Client: The target is a surface layer protein A domain-containing protein from Lactobacillaceae.

Target sequence: MAKPYFLIGLAALSLGLAATDLTSAQAATWHSGTPKALRHTWFHNGKGDNKAYITYSKTKSTGNLFGLDAASKRYYRLPGYGLKKLRYQALGHGVYRLSGIQYSPKGSRVQFDGQRMTYKIKLQKKKLHFYKGYANYGRKATFPVMKTPANLK

Starting binder: MTKETAFKFLDKTPDDDLLDFFVGLGSLYEGPELSGKYLAMLKAAKTPEEKREVIRKHIDEIFKLKEDEENE

Predicted starting complex, target first:
């Protein structure tokens, strides 16, 4: 059986690939950064505690769930986890593969230091979908929000 | 990251940080609705060890699905 990386070295001699069919031979170019259309804050408008944000910049993502302030009944962003040094492949039809190095909020004891993570998304003007995910993100939170309390740094 | 490495990170995570670990790992895969299933189970768990078992199941699912996708 051919290794997943066999196609890199033997693409010109791929007589044994009829059953695997070109899956790796068309790998798109990796681009530094993120697509410009991705560079927004996106919200998952889930029920209860299943509310989340993710913000993309040129080179980073940061995201977390929302916490609920019981007194005001408003939601605040929890300190974000994400990827840095993002790069992407454009796979067509608004589909992208993103890859980056995980980072945690400042001061967090939860670390995945040095770990590279890779995932697929489908990006539309007002909708961000994570593949195999059960979440779609939109451009607006449909729940009441507040500023993150200063003591949650 | 491999599944074995994810388990190692979990084992090093203090009991009080298990939700943060869950969120940090989940933010890298598939979005909060997959995590939402396991999040509900995580919040229903009564002991740290029950919470760890929920997170182990989540890790197993994440890496099984990712391996299948990459091998196609």

Consultant: The structures here are computed rather than measured, so every effect on binding is a prediction too.

Client: The first mutant combines Met1Ala, Asp20Leu and Glu33Asp. Binder Met1 rests on target Phe112, Gln115 and Met117, and Asp20 on target Val110. Glu33 hydrogen-bonds to target His44 and Asn50 and touches Tyr134. What happens?

Consultant: It is predicted to bind far worse, so the starting design remains the parent. No reliable pose emerges. Shorter side chains at positions 1 and 33 may fall short of their partners, but the three edits cannot be separated.

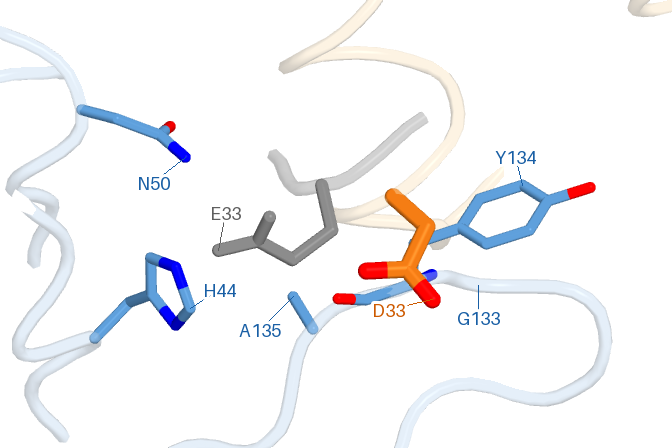
Glu33Asp laid onto the parent's pose near target His44, Asn50 and Tyr134, with the old side chain gray, the new one orange and target residues blue. Throughout, dashed lines are the polar contacts of just the one model drawn; the text goes by what most predictions agree on, which may be fewer bonds.

Client: What about Thr5Leu, in the binder's first helix? The threonine only grazes target Gln115.

Consultant: Predicted affinity decreases, and threonine stays. Leucine makes the same marginal contact, so the interface does not explain the loss.

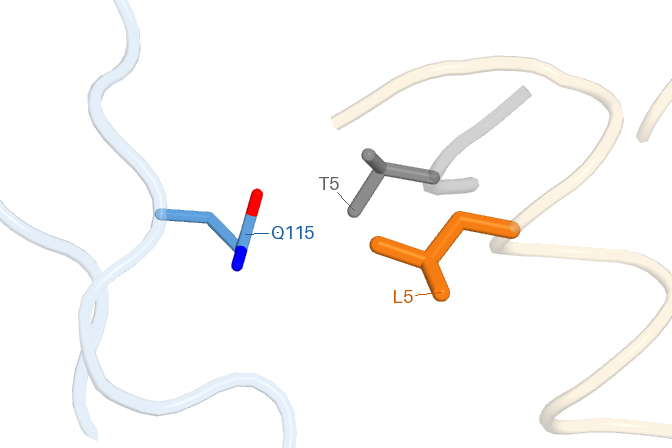
Thr5Leu beside target Gln115.

Client: And Glu30Pro? This glutamate, in the loop between the binder's second and third helices, brushes target Phe130, Lys132, Gly133 and Ala135.

Consultant: The modelled interaction gets stronger, and this mutant becomes the parent. Proline settles against target Ile54, Tyr119 and Phe130, although binder Glu69 loses contact with target Lys132. A compact nonpolar ring probably suits that hydrophobic patch better than a charge does, and it may also stiffen the loop.

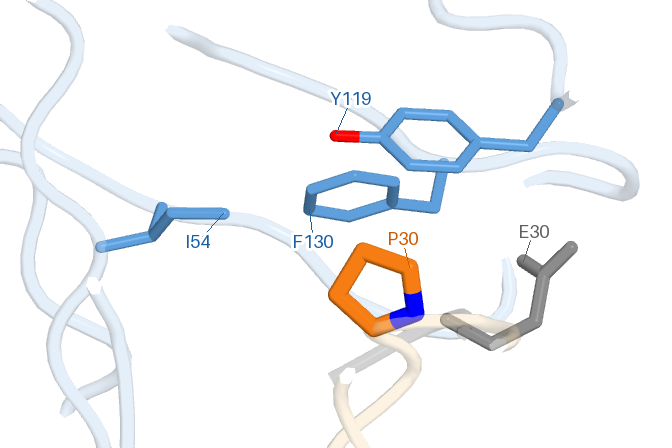
Glu30Pro with target Ile54, Tyr119 and Phe130, the old binder laid onto the new pose.

Client: Next come Gly31Asp, Ser35His and Asp68Glu. Gly31, in that same loop, skims target Ala135. Ser35 in the third helix and Asp68 in the fourth have no lasting target contact.

Consultant: Together they are expected to enhance affinity, and all three are carried forward. Asp31 lies against target Gly133 and Tyr134 and hydrogen-bonds to the backbone of Tyr134 and Ala135. His35 meets target Leu65, and Glu68 reaches target Lys132. Binder Pro30 also gains a backbone hydrogen bond to target Tyr137. The aspartate plausibly anchors the loop, but this comparison cannot divide the credit.

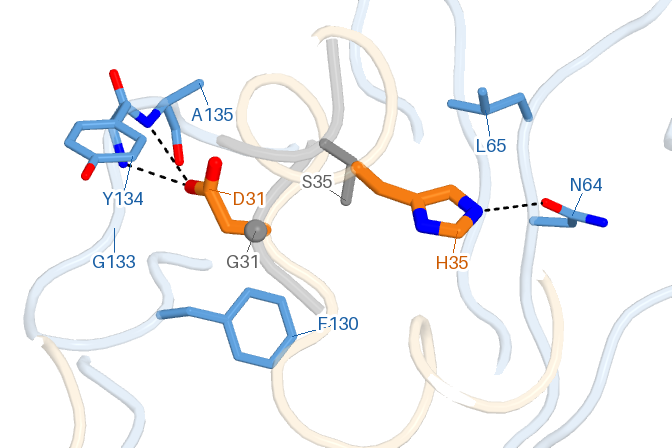
Gly31Asp and Ser35His with target Leu65, Gly133, Tyr134 and Ala135.

Client: How do Asp20Thr and Leu34Tyr fare? Asp20, in the second helix, lightly touches target Tyr81, Ser108, Arg109 and Val110. Leu34, in the third, leans on target Tyr134.

Consultant: Predicted affinity decreases sharply, and neither is kept. Thr20 contacts target Val110 and Tyr34 still meets target Tyr134, but binder Glu61 loses its hydrogen bond to that tyrosine, and binder Leu65 leaves target Lys132. The larger ring may crowd the fourth helix, or the negative charge near target Arg109 may be missed.

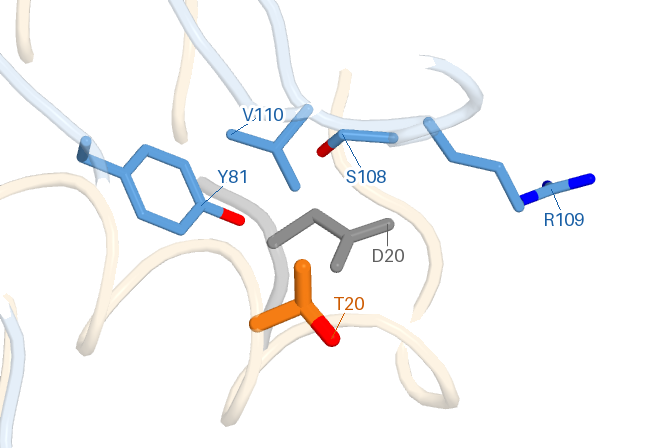
Asp20Thr among target Tyr81, Ser108, Arg109 and Val110.

Client: Take Met1Thr with Glu68Gln. Met1 touches target Phe112, Gln115 and Met117 and shares a backbone hydrogen bond with Arg116. Glu68 sits against target Lys132.

Consultant: This mutant is less likely to bind, by the model, so the parent stands. Thr1 holds no steady contact, while Gln68 still touches target Lys132. Losing methionine's long nonpolar chain is a plausible cause, though so is removing a negative charge beside a lysine.

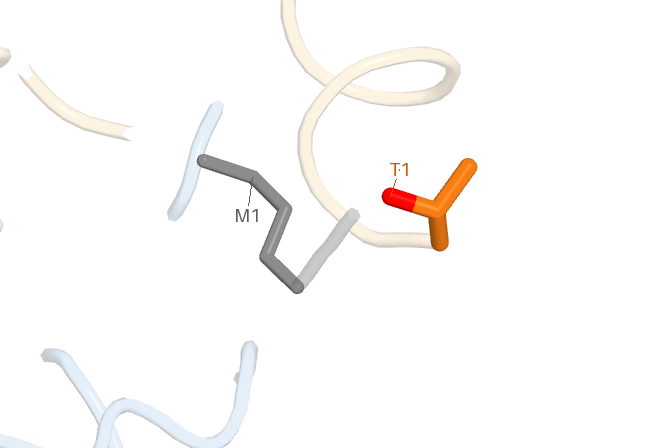
Met1Thr, the old binder laid onto the new pose, with no target residue close enough to draw.

Client: What of Leu25Phe, Asp31Leu and Glu33Trp? Leu25, in the second helix, contacts target Phe112. Asp31 bonds to the target backbone at Tyr134 and Ala135, and Glu33 to target His44 and Asn50.

Consultant: The modelled interaction gets much weaker, and the edits are dropped. The binder shifts on the target: Phe25 keeps target Phe112, but Leu31 moves to target Phe130 and Trp33 scarcely reaches target Asn50. Both acids' hydrogen bonds disappear, which suggests that hydrophobic bulk is a poor substitute for them.

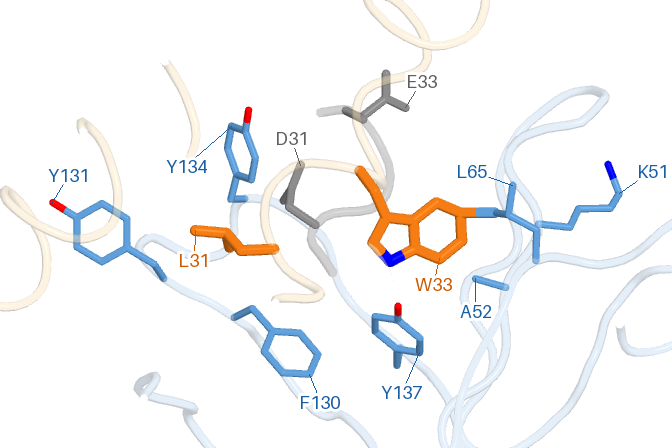
Glu33Trp and Asp31Leu near target Ala52, Phe130 and Tyr134, the old binder laid onto the new pose.

Client: Now Asp17Pro, Leu25Gln and Leu28Tyr, all in the second helix. Asp17 forms a salt bridge with target Arg109, Leu25 touches target Phe112, and Leu28 touches target Met117.

Consultant: By the model, this one is far less likely to bind, and it is set aside. Its pose is too uncertain to read contacts from. Proline cannot make the salt bridge, glutamine puts a polar group by an aromatic ring, and tyrosine may be too large. Any of these could contribute.

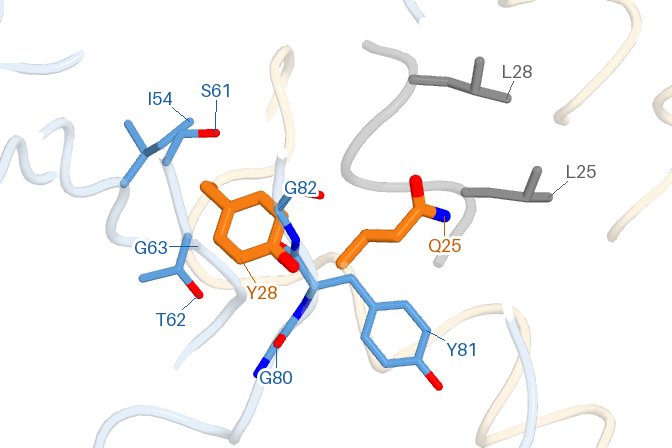
Leu28Tyr and Leu25Gln laid onto the parent's pose, with target Ile54, Tyr81 and Gly82.

Client: What does Glu69Lys do alone? In the parent, this fourth-helix glutamate lies against target Lys120, Tyr131 and Lys132, with hydrogen bonds to Lys120.

Consultant: It is expected to reduce affinity greatly, so glutamate stays. Lys69 still bonds to target Lys120 through its own backbone, but the side-chain bond is gone, as is binder Asp31's bond to target Ala135. Charge repulsion is the likely reason, since the new lysine sits beside two target lysines.

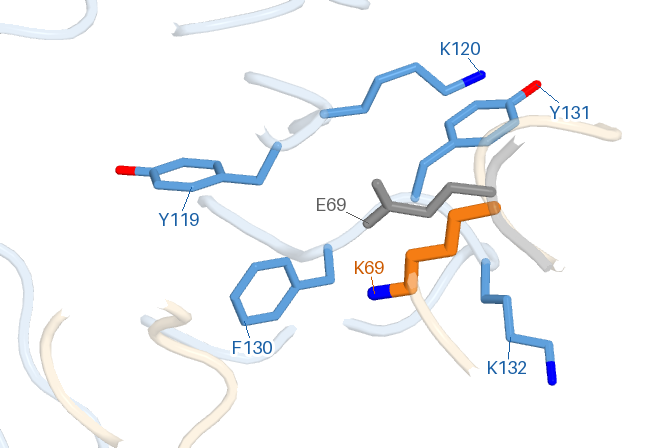
Glu69Lys with target Lys120, Phe130, Tyr131 and Lys132.

Client: And Asp31Ala? The aspartate touches target Gly133 and Tyr134 and bonds to the backbone of Tyr134 and Ala135.

Consultant: The mutant is predicted to bind worse, and the parent is unchanged. Alanine has no lasting contact. Binder Tyr29 also loses target Phe130, and binder Pro30 its bond to target Tyr137. This single edit supports the idea that the carboxylate helps hold the whole loop in place.

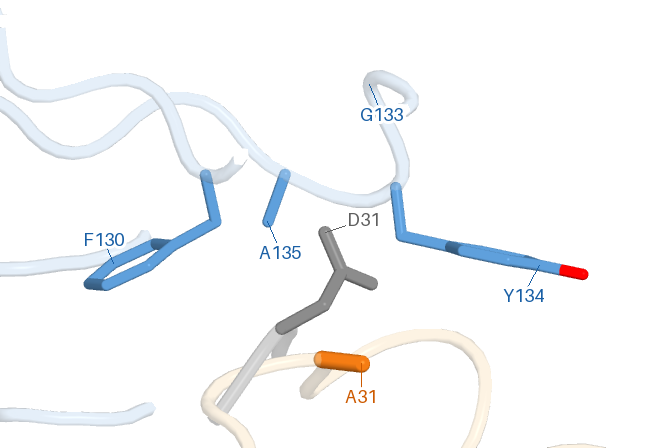
Asp31Ala beside target Gly133, Tyr134 and Ala135.

Client: Consider Val23Ile, Pro30Leu and Lys66Ile. Val23, in the second helix, touches target Tyr81. Pro30 sits on target Ile54, Tyr119 and Phe130 and bonds to Tyr137. Lys66, in the fourth helix, bonds to the backbone of target Thr118.

Consultant: There is a large decrease in predicted affinity, and none is retained. Ile23 and Leu30 keep the same packing partners, but the bond to target Tyr137 goes and Ile66 has no steady contact. Binder Tyr29 also comes off target Tyr119 and Phe130. Leucine may reshape the loop, although its effect is not isolated.

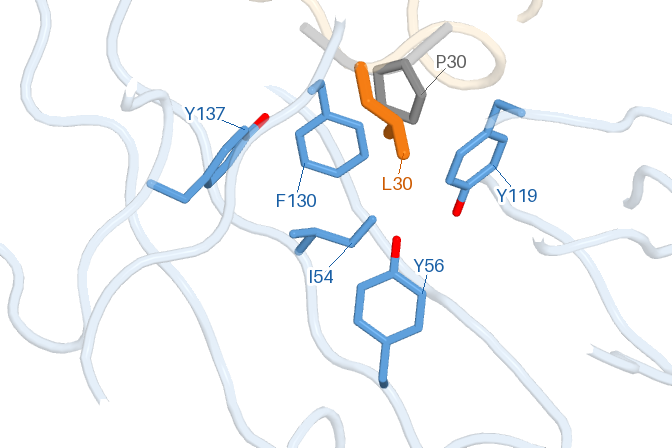
Pro30Leu with target Ile54, Tyr119, Phe130 and Tyr137.

Client: How about Asp17Glu, Leu28Ile and Ala40Pro? Asp17 pairs with target Arg109 and touches Val110, Leu28 meets target Met117, and Ala40, in the third helix, has no stable target partner.

Consultant: Predicted affinity is about the same, so the parent is kept. Glu17 touches target Arg109 without the salt bridge, Ile28 contacts target Phe112 as well as Met117, and Pro40 stays out of contact. Each edit may be tolerated, or small gains and losses may cancel.

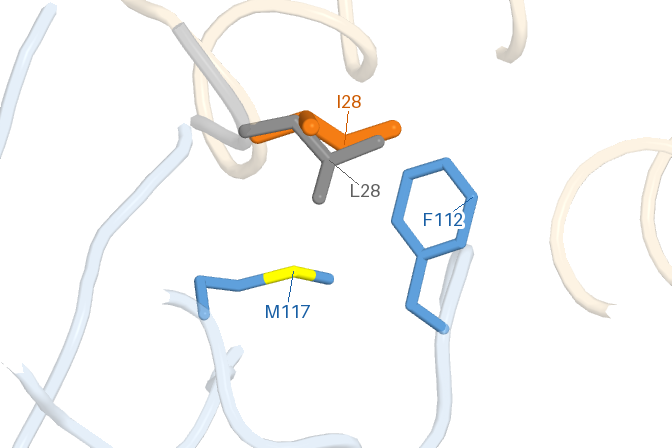
Leu28Ile with target Phe112 and Met117.

Client: What follows from Tyr29Glu? This loop tyrosine rests on target Tyr119 and Phe130 and hydrogen-bonds to the backbone of Tyr131, Lys132 and Gly133.

Consultant: The modelled interaction gets far weaker, so tyrosine stays. Glutamate only grazes the two target rings and makes none of those bonds. The site seems to need what tyrosine combines: an aromatic face for packing and a hydroxyl for the backbone.

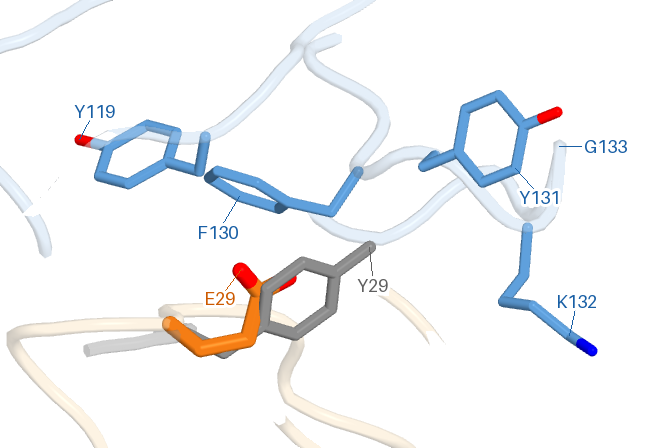
Tyr29Glu with target Tyr119, Phe130, Tyr131, Lys132 and Gly133.

Client: And Phe9Asp, in the first helix? The phenylalanine contacts target Phe112, Asp113 and Gln115.

Consultant: Predicted binding is essentially unchanged, and the edit is not adopted. Asp9 still touches target Phe112, and binder Asp20 picks up target Arg109. The ring apparently contributes less than its contacts would suggest.

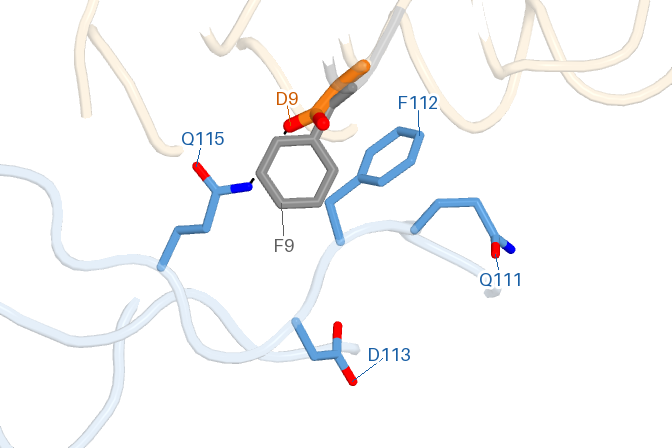
Phe9Asp near target Phe112, Asp113 and Gln115.

Client: What about Asp31Tyr, replacing the aspartate that bonds to the target backbone at Tyr134 and Ala135?

Consultant: It is predicted to bind much worse, and aspartate remains. Tyr31 finds no steady partner, binder Tyr29 loses target Tyr119 and Phe130, and binder Leu28 moves onto target Tyr81 and Gly82. Alanine lacks the same hydrogen bonds at a smaller cost, so tyrosine's bulk probably displaces the loop as well.

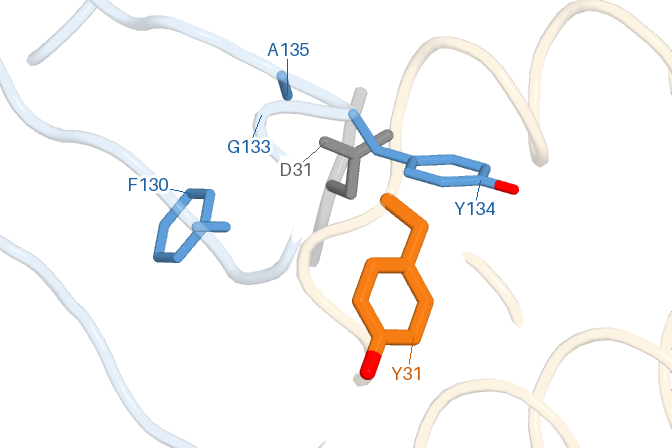
Asp31Tyr beside target Phe130, Gly133, Tyr134 and Ala135.

Client: Then Asp16Asn with Gly26Ala, both in the second helix. Asp16 just brushes target Arg109, and Gly26 has no consistent contact.

Consultant: Predicted affinity increases, making this the new parent. Ala26 rests against target Tyr81, while Asn16 has no steady contact. The added methyl may fill a small gap, and alanine favors a helix more than glycine does, but neither edit appears alone.

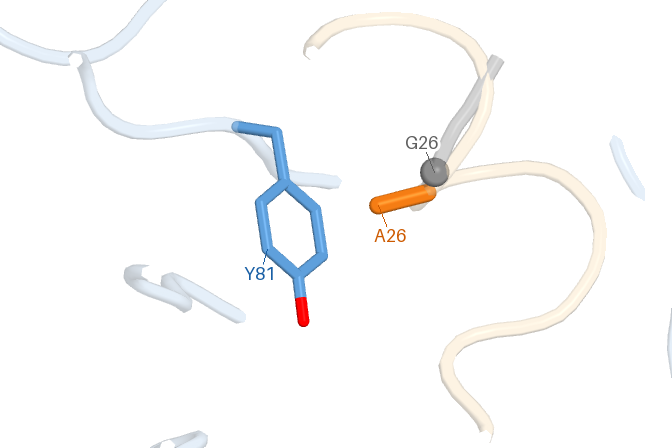
Gly26Ala next to target Tyr81.

Client: What happens with Ser27Thr, Tyr29Leu and Leu39Phe? Ser27, in the second helix, bonds to the backbone of target Gly82 and touches Met117. Tyr29 holds target Tyr119, Phe130 and the nearby backbone. Leu39, in the third helix, contacts target Asp49 and Leu78.

Consultant: They are expected to reduce affinity substantially, so the parent stands. Thr27 hardly reaches target Gly82, and Leu29 and Phe39 have no lasting contacts. Binder Pro30 and Asp31 lose hydrogen bonds too. That fits the importance of tyrosine suggested by Tyr29Glu, though the other edits may share the blame.

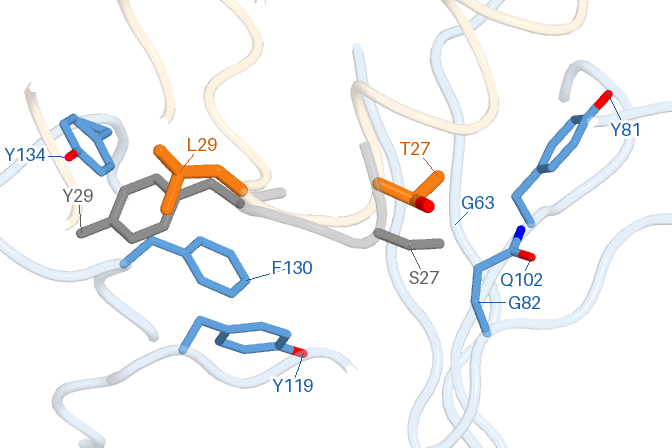
Ser27Thr and Tyr29Leu with target Gly82, Tyr119 and Phe130.

Client: Which design is best overall?

Consultant: The one carrying Asp16Asn, Gly26Ala, Glu30Pro, Gly31Asp, Ser35His and Asp68Glu. It is predicted to bind far better than the start, and its interface is modelled with confidence.

Its sequence: MTKETAFKFLDKTPDNDLLDFFVGLASLYPDPELHGKYLAMLKAAKTPEEKREVIRKHIDEIFKLKEEEENE

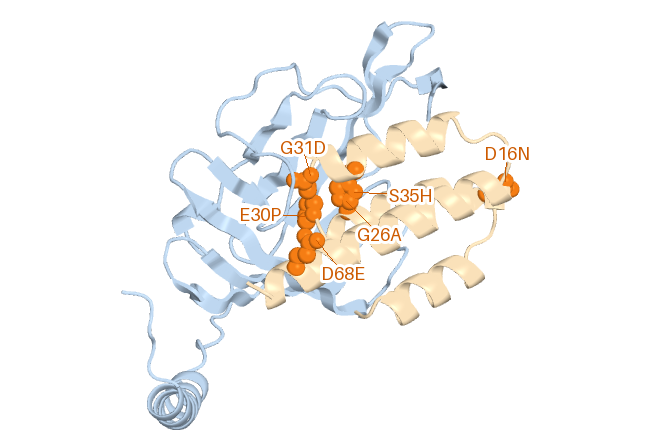
The whole final complex, with the target pale blue, the binder pale orange and side chains that differ from the start as orange spheres.

Client: So what does this target want from a binder?

Consultant: The predictions favor a loop fitted to the target's aromatic patch and adjoining backbone: tyrosine at binder position 29, proline at 30 against target Ile54, Tyr119 and Phe130, and aspartate at 31 for hydrogen bonds. They also favor glutamate at 69, beside target Lys120 and Lys132. Single edits support each of these.

With less certainty, since the edits come in groups, they favor binder Met1 on target Phe112 and Met117, Ala26 on target Tyr81, Glu33 bonding to target His44 and Asn50, His35 on target Leu65, and Glu68 by target Lys132. Binder position 9 looks tolerant, and 17 and 28 may accept conservative swaps. The changes to avoid, by the model, are an acid at 29 or 30, a positive charge at 69, and losing the carboxylate at 31, especially to a bulky side chain.